The target is acylphosphatase: MNKRIEAIIHGRVQGVAFRYYTDKQARLLGLCGWVANRPDGTVRVVAEGPEPNLRKFAEWLHQGPPAARVDFVDLNWLDATGEFRDFTIRG

The starting nanobody, numbered sequentially like the target: QLQLVESGGGLVQAGGSMRLSCAASGFTDIVAMGWHRQAPGKQRELVAKIFGDYIYYDDSVKGRFTISRDNTKNTVYLQMNSLKVEDTAVYYCAASVFSDDRTRTYWGQGTQVTVSS

In silico complex, binder last:
């Protein structure tokens, strides 16, 4: 069953290749959506796909890439919209 | 309602040790727990975190601080050894909690740790 997550990643998460590794993880797990840096220093992620793969993806977001320090993650689970065809890096 | 209560802070001499505790009450599904600190004039930053089998330590505290969790008491601890003046900060307990299809972070009130030379 396809679901959606929307996450805000707090910490030292910009300038540490977070978006690159997020894109890599999402593609590995067959997820669609996007990841972006925010002006307040956070990273925002929207992803859709099979619920088990989204759970693995959400777990990875709490850890992040090796150079990151993920302080905390606020995250919403929602029904999938089906609007995405690929995973992209925005902003 | 959901509540995080820190204890164990205070004044300690450099080289000394201190143990912080954070008791969580009212929580049903705690995903992660951790300790953050805010030194004067600085942003609040993660010190140590437990998420499942994953434990993170900031480089400045590795080998000196140990985080642990007692699930039977719903409590997280931070054992701080070989304390330095640079460790002076307000220390906050944080819990990431899953409820109502959301993960949200809750914060304690903070406890002052002051390390004197």
């Amino acid at each position: 069953m396809n679901k959606r997550i929307e996450a805000i990643i707090h910490g030292r998460v910009q300038g540490v290749a977070f978006r690159y590794y997020t894109d890599k993880q999402a593609r590995l797990l067959g997820l669609c959506g996007w990841v972006a840096n925010r002006p307040d220093g956070t990273v925002r992620v929207v992803a859709e796909g099979p619920e088990p793969n989204l759970r693995k993806f959400a777990e990875w977001l709490h850890q992040g890439p090796p150079a990151a320090r993920v302080d905390f993650v606020d995250l919403n689970w929602l029904d999938a919209t089906g609007e995405f065809r690929d995973f992209t890096i925005r902003g | 309602q959901l509540q995080l209560v820190e204890s164990g802070g205070g004044l300690v001499q450099a080289g000394g040790s201190m143990r912080l505790s954070c008791a969580a009450s009212g929580f049903t599904d705690i995903v992660a727990m951790g300790w953050h600190r805010q030194a004067p004039g600085k942003q609040r930053e993660l010190v140590a975190k437990i998420f499942g089998d994953y434990i993170y330590y900031d480089d400045s505290v590795k080998g000196r601080f140990t985080i642990s969790r007692d699930n039977t008491k719903n409590t997280v601890y931070l054992q701080m050894n070989s304390l330095k003046v640079e460790d002076t900060a307000v220390y906050y307990c944080a819990a990431s909690v899953f409820s109502d299809d959301r993960t949200r972070t809750y914060w304690g009130q903070g406890t002052q740790v002051t390390v004197s030379s």

All structures and binding effects here are computed predictions, not measurements.

## Variant 1: positions 54 and 101

The nanobody mutations are tyrosine 54 to phenylalanine (CDR2) and aspartate 101 to glycine (CDR3). Tyr54 rests against target Gln63, while Asp101 contacts target Trp77 and shares a backbone hydrogen bond with it. With both mutations, the binder likely ranks far below the starting design, which remains the reference. No reliable pose emerges, and neither mutation can be blamed alone.

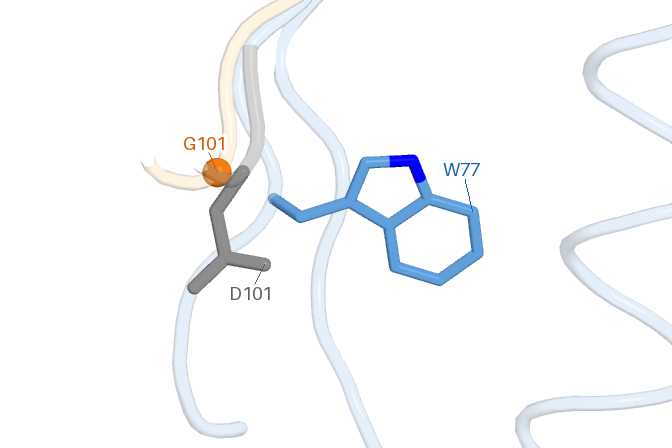
Aspartate 101 (gray, old) to glycine (orange, new), with Trp77 (blue, target). Here and below, any dashes link polar atoms that lie close in one sampled model; the text goes by what most predictions agree on, which may be fewer bonds.

## Variant 2: position 31

Valine 31 to histidine changes a CDR1 residue that grazes target His62. In this binder, the mutation sharply reduces predicted binding. The complex is uncertain, but a bulky polar ring may not fit here.

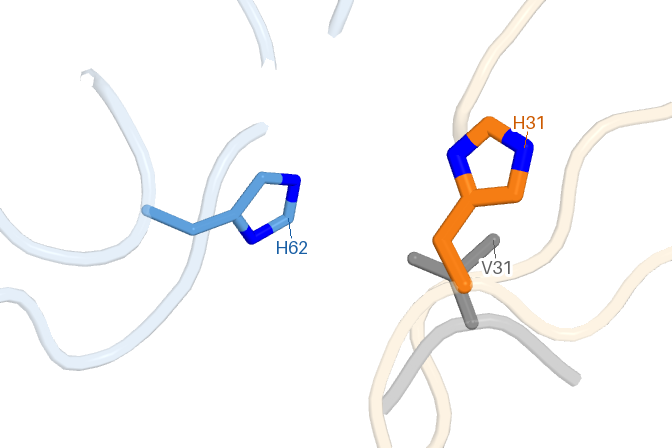
Valine 31 to histidine, with target His62.

## Variant 3: positions 31 and 54

Valine 31 to alanine and tyrosine 54 to histidine alter the residues beside target His62 and Gln63, respectively. This form is expected to grip the target far less tightly. Without a dependable pose, the cause stays open.

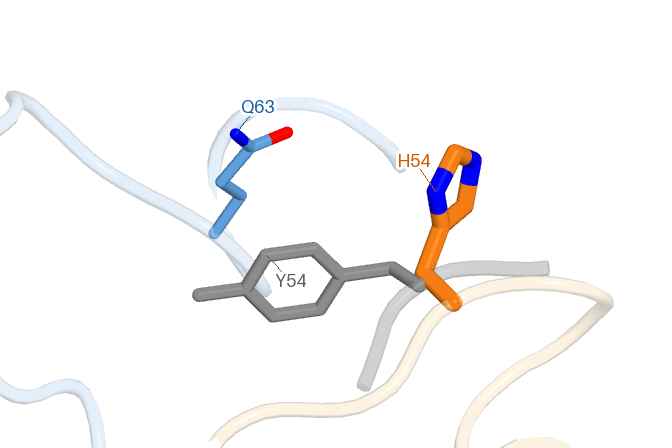
Tyrosine 54 to histidine, overlaid on the reference pose, with target Gln63.

## Variant 4: positions 51 and 98

Phenylalanine 51 to leucine (CDR2) comes with phenylalanine 98 to asparagine (CDR3). Phe51 lies against target Glu59 and His62, and Phe98 against target Trp77. The pair makes for a better predicted binder and becomes the reference. Leu51 keeps only the His62 contact, and Asn98 has no stable partner, so the contacts do not explain the gain.

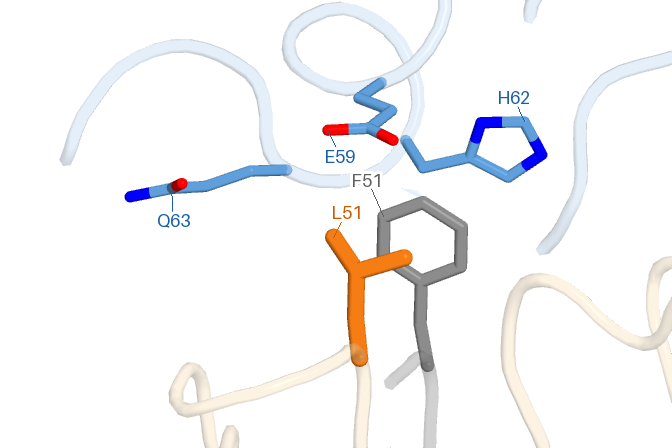
Phenylalanine 51 to leucine, with target Glu59, His62 and Gln63.

## Variant 5: positions 56 and 101

Tyrosine 56 to leucine changes a CDR2 contact with target Arg69, and aspartate 101 to threonine changes the backbone partner of target Trp77. According to the structural model, binding is essentially unaffected, so the reference stays. Both contacts survive, suggesting neither needs its original side chain. Binder Asp58 gains a salt bridge to target Arg69, and binder Thr105 hydrogen bonds to target Asp74, without net benefit.

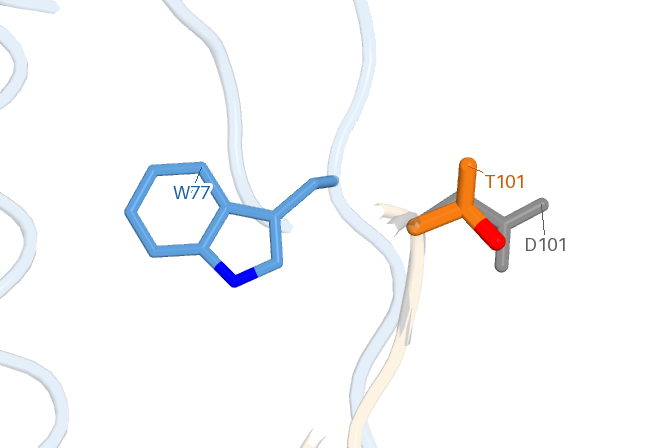
Aspartate 101 to threonine, with target Trp77.

## Variant 6: positions 54 and 96

Tyrosine 54 to glutamate replaces the ring on target Gln63, and serine 96 to asparagine enlarges a CDR3 residue that brushes target His62. With these, the binder likely ranks far below the reference. There is no trustworthy pose; either ring loss or crowding could be responsible.

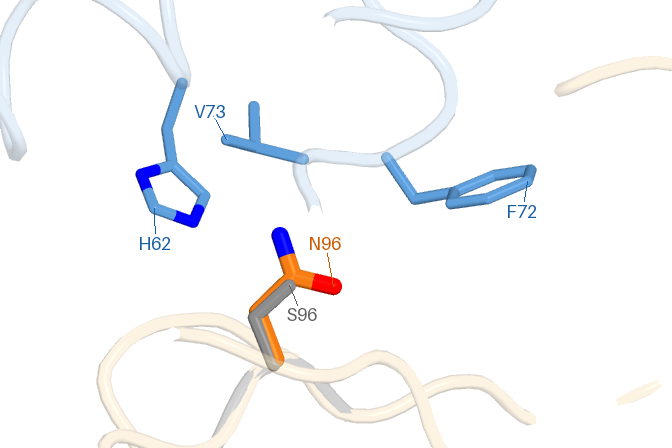
Serine 96 to asparagine, overlaid on the reference pose, with target His62, Phe72 and Val73.

## Variant 7: position 101

Aspartate 101 to glycine, now alone, removes the side chain from target Trp77's backbone partner. This boosts predicted binding and is carried forward. The backbone bond persists, binder Val31 settles against target His62, and framework Trp107 leaves target Phe72. Glycine's flexibility may help the loop make a bond that needs no side chain.

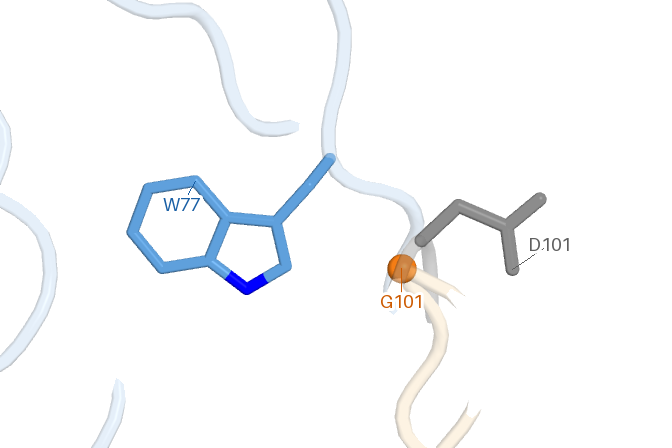
Aspartate 101 to glycine, with target Trp77.

## Variant 8: positions 103 and 105

In CDR3, threonine 103 to methionine accompanies threonine 105 to glutamate. Thr103 touches target Leu75 and pairs with its backbone, while Thr105 sits against target Phe72. This form is predicted to grip far less tightly. No convincing pose results; perhaps longer side chains disrupt the close fit along the target's strand.

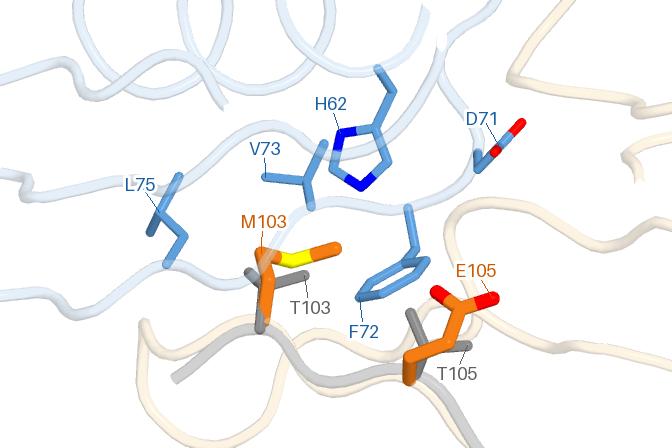
Threonine 103 to methionine and threonine 105 to glutamate, overlaid on the reference pose, with target His62, Asp71, Phe72, Val73 and Leu75.

## Variant 9: positions 49 and 54

In CDR2, lysine 49 to arginine joins tyrosine 54 to arginine. Lys49 hydrogen bonds to the target backbone at His62 and Val70, and Tyr54 meets target Gln63. The result is a far worse predicted binder with no clear placement. Arginine's broad tip may not fit where lysine's compact amine bridges two carbonyls.

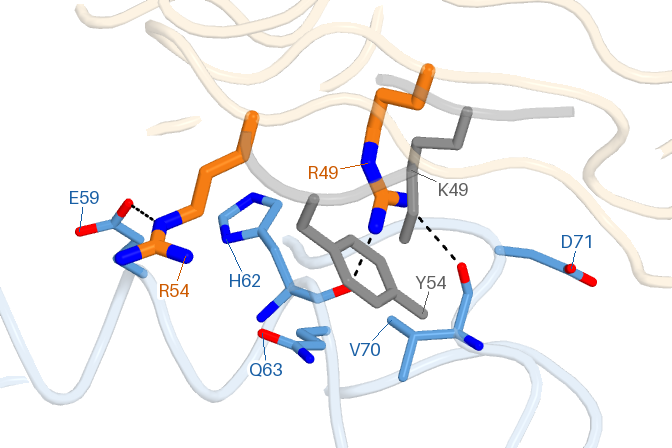
Lysine 49 and tyrosine 54 to arginine, with target Glu59, His62, Gln63, Val70 and Asp71.

## Variant 10: positions 54 and 102

Tyrosine 54 to phenylalanine, beside target Gln63, comes with arginine 102 to glutamine, where CDR3 skims target Leu75 and Asn76. According to the model, binding decreases. Phe54 keeps its contact, and Gln102 merely adds a faint one with target Trp77, leaving the drop unexplained.

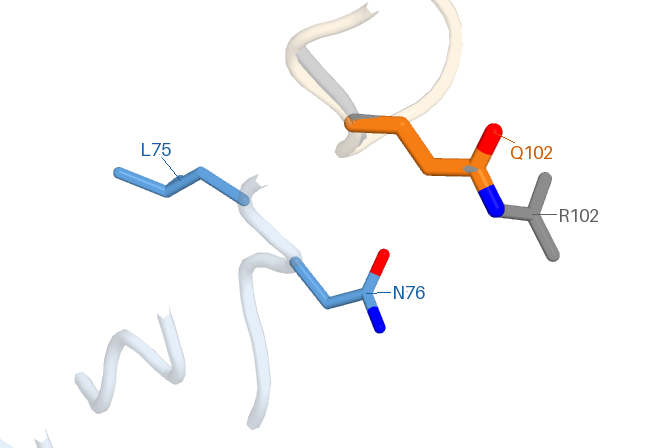
Arginine 102 to glutamine, with target Leu75 and Asn76.

## Variant 11: positions 103 and 104

Threonine 103 to glutamate changes target Leu75's partner, and arginine 104 to methionine replaces a CDR3 side chain that hydrogen bonds to target Asn76 and the Leu75 backbone. With both, the binder likely ranks below the reference. Glu103 keeps the Leu75 contacts and bonds to target His62, which loses the hydrogen bond it has with binder Ser96 in the reference. Met104 only grazes target Asp74, so losing arginine's bonds plausibly contributes.

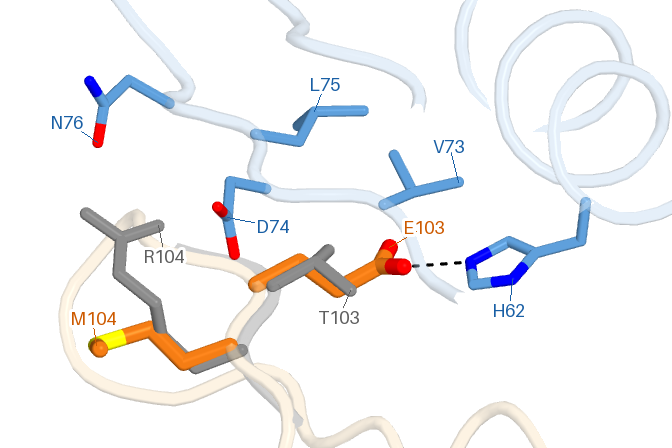
Threonine 103 to glutamate and arginine 104 to methionine, with target His62 and Val73 through Asn76.

## Variant 12: position 54

Tyrosine 54 to phenylalanine alone removes the hydroxyl from the ring on target Gln63. In this binder, it hardly alters predicted binding and is not kept. The contact remains, suggesting the hydroxyl is dispensable here and implicating Gln102 in variant 10.

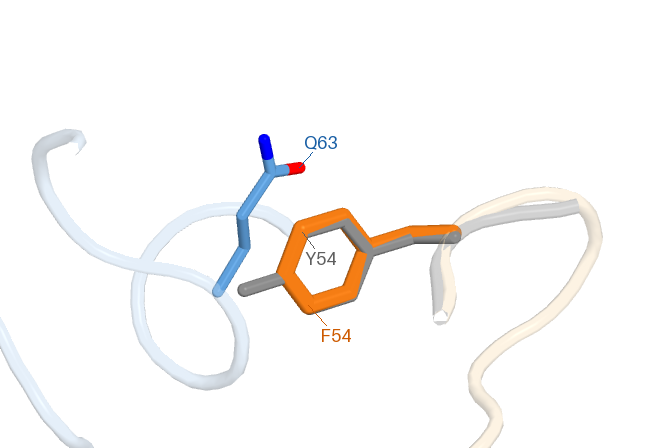
Tyrosine 54 to phenylalanine, with target Gln63.

## Variant 13: positions 51 and 54

Leucine 51 to phenylalanine and tyrosine 54 to phenylalanine change the contacts with target His62 and Gln63, respectively. This form is expected to grip much less tightly. Phe51 now touches both, Phe54 only brushes target Glu59, and binder Val31 and Ser96 lose target His62. The larger residue at 51 may displace its neighbors. Variant 1 carries the same two phenylalanines, which could explain its result.

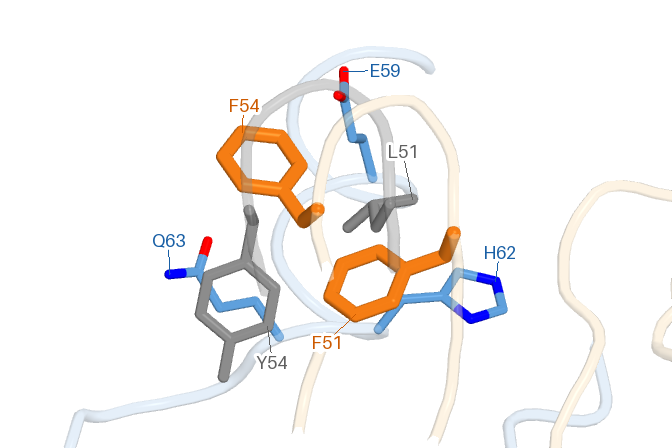
Leucine 51 and tyrosine 54 to phenylalanine, with target Glu59, His62 and Gln63.

## Variant 14: positions 49 and 51

Lysine 49 to glutamine replaces the bridge between target His62 and Val70, while leucine 51 to valine shortens a His62 contact. Together they make for a far worse predicted binder, with no reliable pose. As in variant 9, losing lysine is a plausible but unisolated cause.

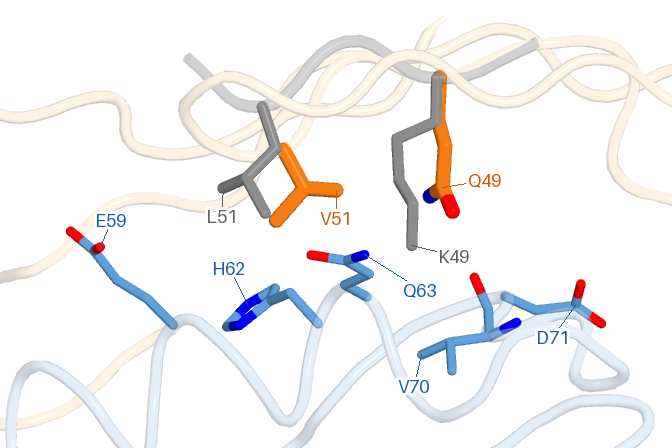
Lysine 49 to glutamine and leucine 51 to valine, overlaid on the reference pose, with target Glu59, His62, Gln63, Val70 and Asp71.

## Variant 15: position 102

Arginine 102 to serine shrinks a residue in light contact with target Leu75 and Asn76. According to the model, binding decreases greatly. Ser102 still skims both, plus target Trp77, so contacts offer no explanation. Arginine may support the loop's shape or supply useful charge, which would also fit variant 10.

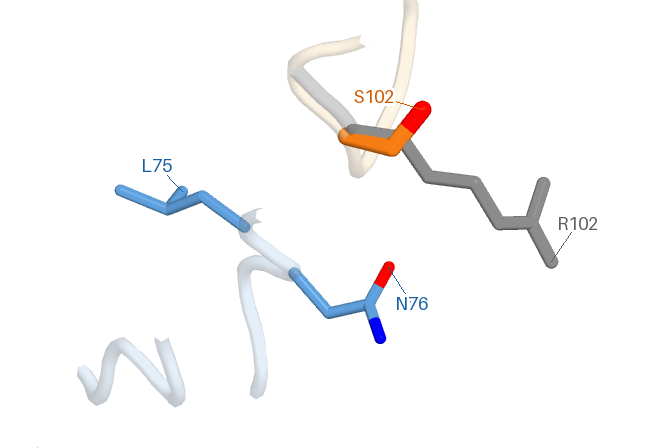
Arginine 102 to serine, with target Leu75 and Asn76.

## Variant 16: positions 55 and 97

Isoleucine 55 to threonine (CDR2) and valine 97 to alanine (CDR3) change residues with no consistent target contact. With them, the binder likely ranks above the reference and replaces it. Neither new residue engages the target, but in CDR1, Asp29 gains a salt bridge to target Arg55 and Val31 reaches target Glu59. Framework His36 loses target Asp71. One or both mutations may let the loops settle differently.

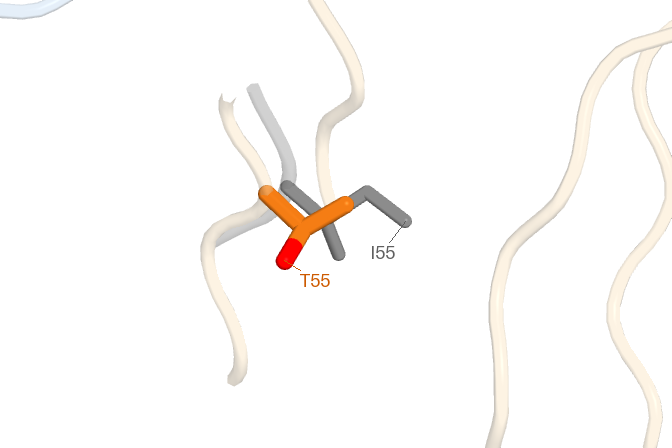
Isoleucine 55 to threonine, with no target residue close enough to draw.

## Variant 17: position 54

Tyrosine 54 to phenylalanine returns on the new reference, again at the contact with target Gln63. It leaves predicted binding about the same, and tyrosine stays. Phe54 holds the contact, apparently through the ring alone.

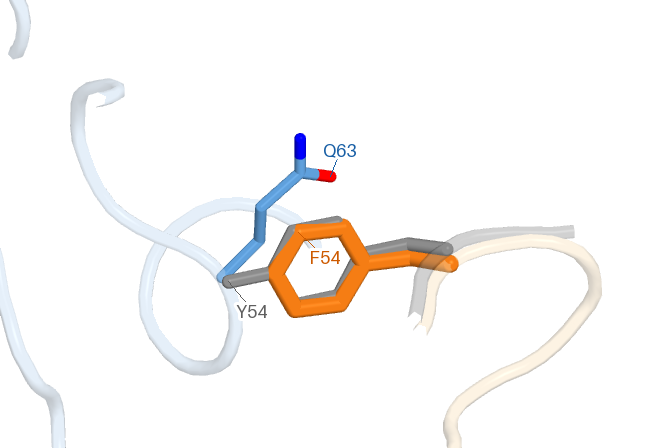
Tyrosine 54 to phenylalanine, with target Gln63.

## Variant 18: positions 96 and 105

Serine 96 to tyrosine replaces a hydrogen bond partner of target His62, and threonine 105 to aspartate changes a contact with target Phe72. This form is predicted to grip far less tightly and has no dependable pose. Bulk at 96 or negative charge at 105 could be responsible, echoing variants 6 and 8.

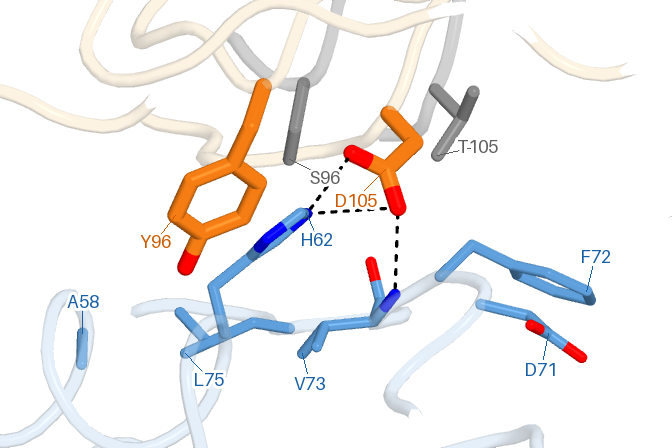
Serine 96 to tyrosine and threonine 105 to aspartate, overlaid on the reference pose, with target Ala58, His62, Asp71, Phe72, Val73 and Leu75.

## What the predictions favor

The best design is variant 16, predicted to bind far better than the start, with Leu51, Thr55, Ala97, Asn98 and Gly101 as its new residues: QLQLVESGGGLVQAGGSMRLSCAASGFTDIVAMGWHRQAPGKQRELVAKILGDYTYYDDSVKGRFTISRDNTKNTVYLQMNSLKVEDTAVYYCAASANSDGRTRTYWGQGTQVTVSS

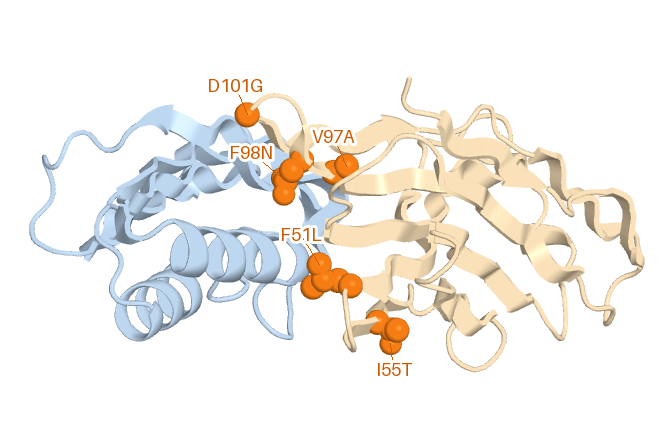
The final complex, with the target pale blue, the binder pale orange and the mutated side chains as orange spheres.

Along the target's strand, the predictions favor backbone pairing by CDR3: flexible Gly101 with target Trp77, and compact Thr103 with target Leu75. Binder Arg104 donates hydrogen bonds to target Leu75 and Asn76, while binder His36, Thr105 and Trp107 pack around target Phe72, and binder Tyr56 meets target Arg69.

At the target's helix, they favor Lys49 bridging to the backbone of target His62 and Val70, small Val31 and Ser96 beside that histidine, a tyrosine or phenylalanine ring at 54 on target Gln63, and acidic Asp29 opposite target Arg55.

They disfavor histidine at binder position 31 and replacing Arg102, despite its sparse contacts. On evidence from combined mutations only, they also disfavor replacing Lys49 or Arg104, enlarging Ser96, placing an acid at 105, and having phenylalanine at both 51 and 54.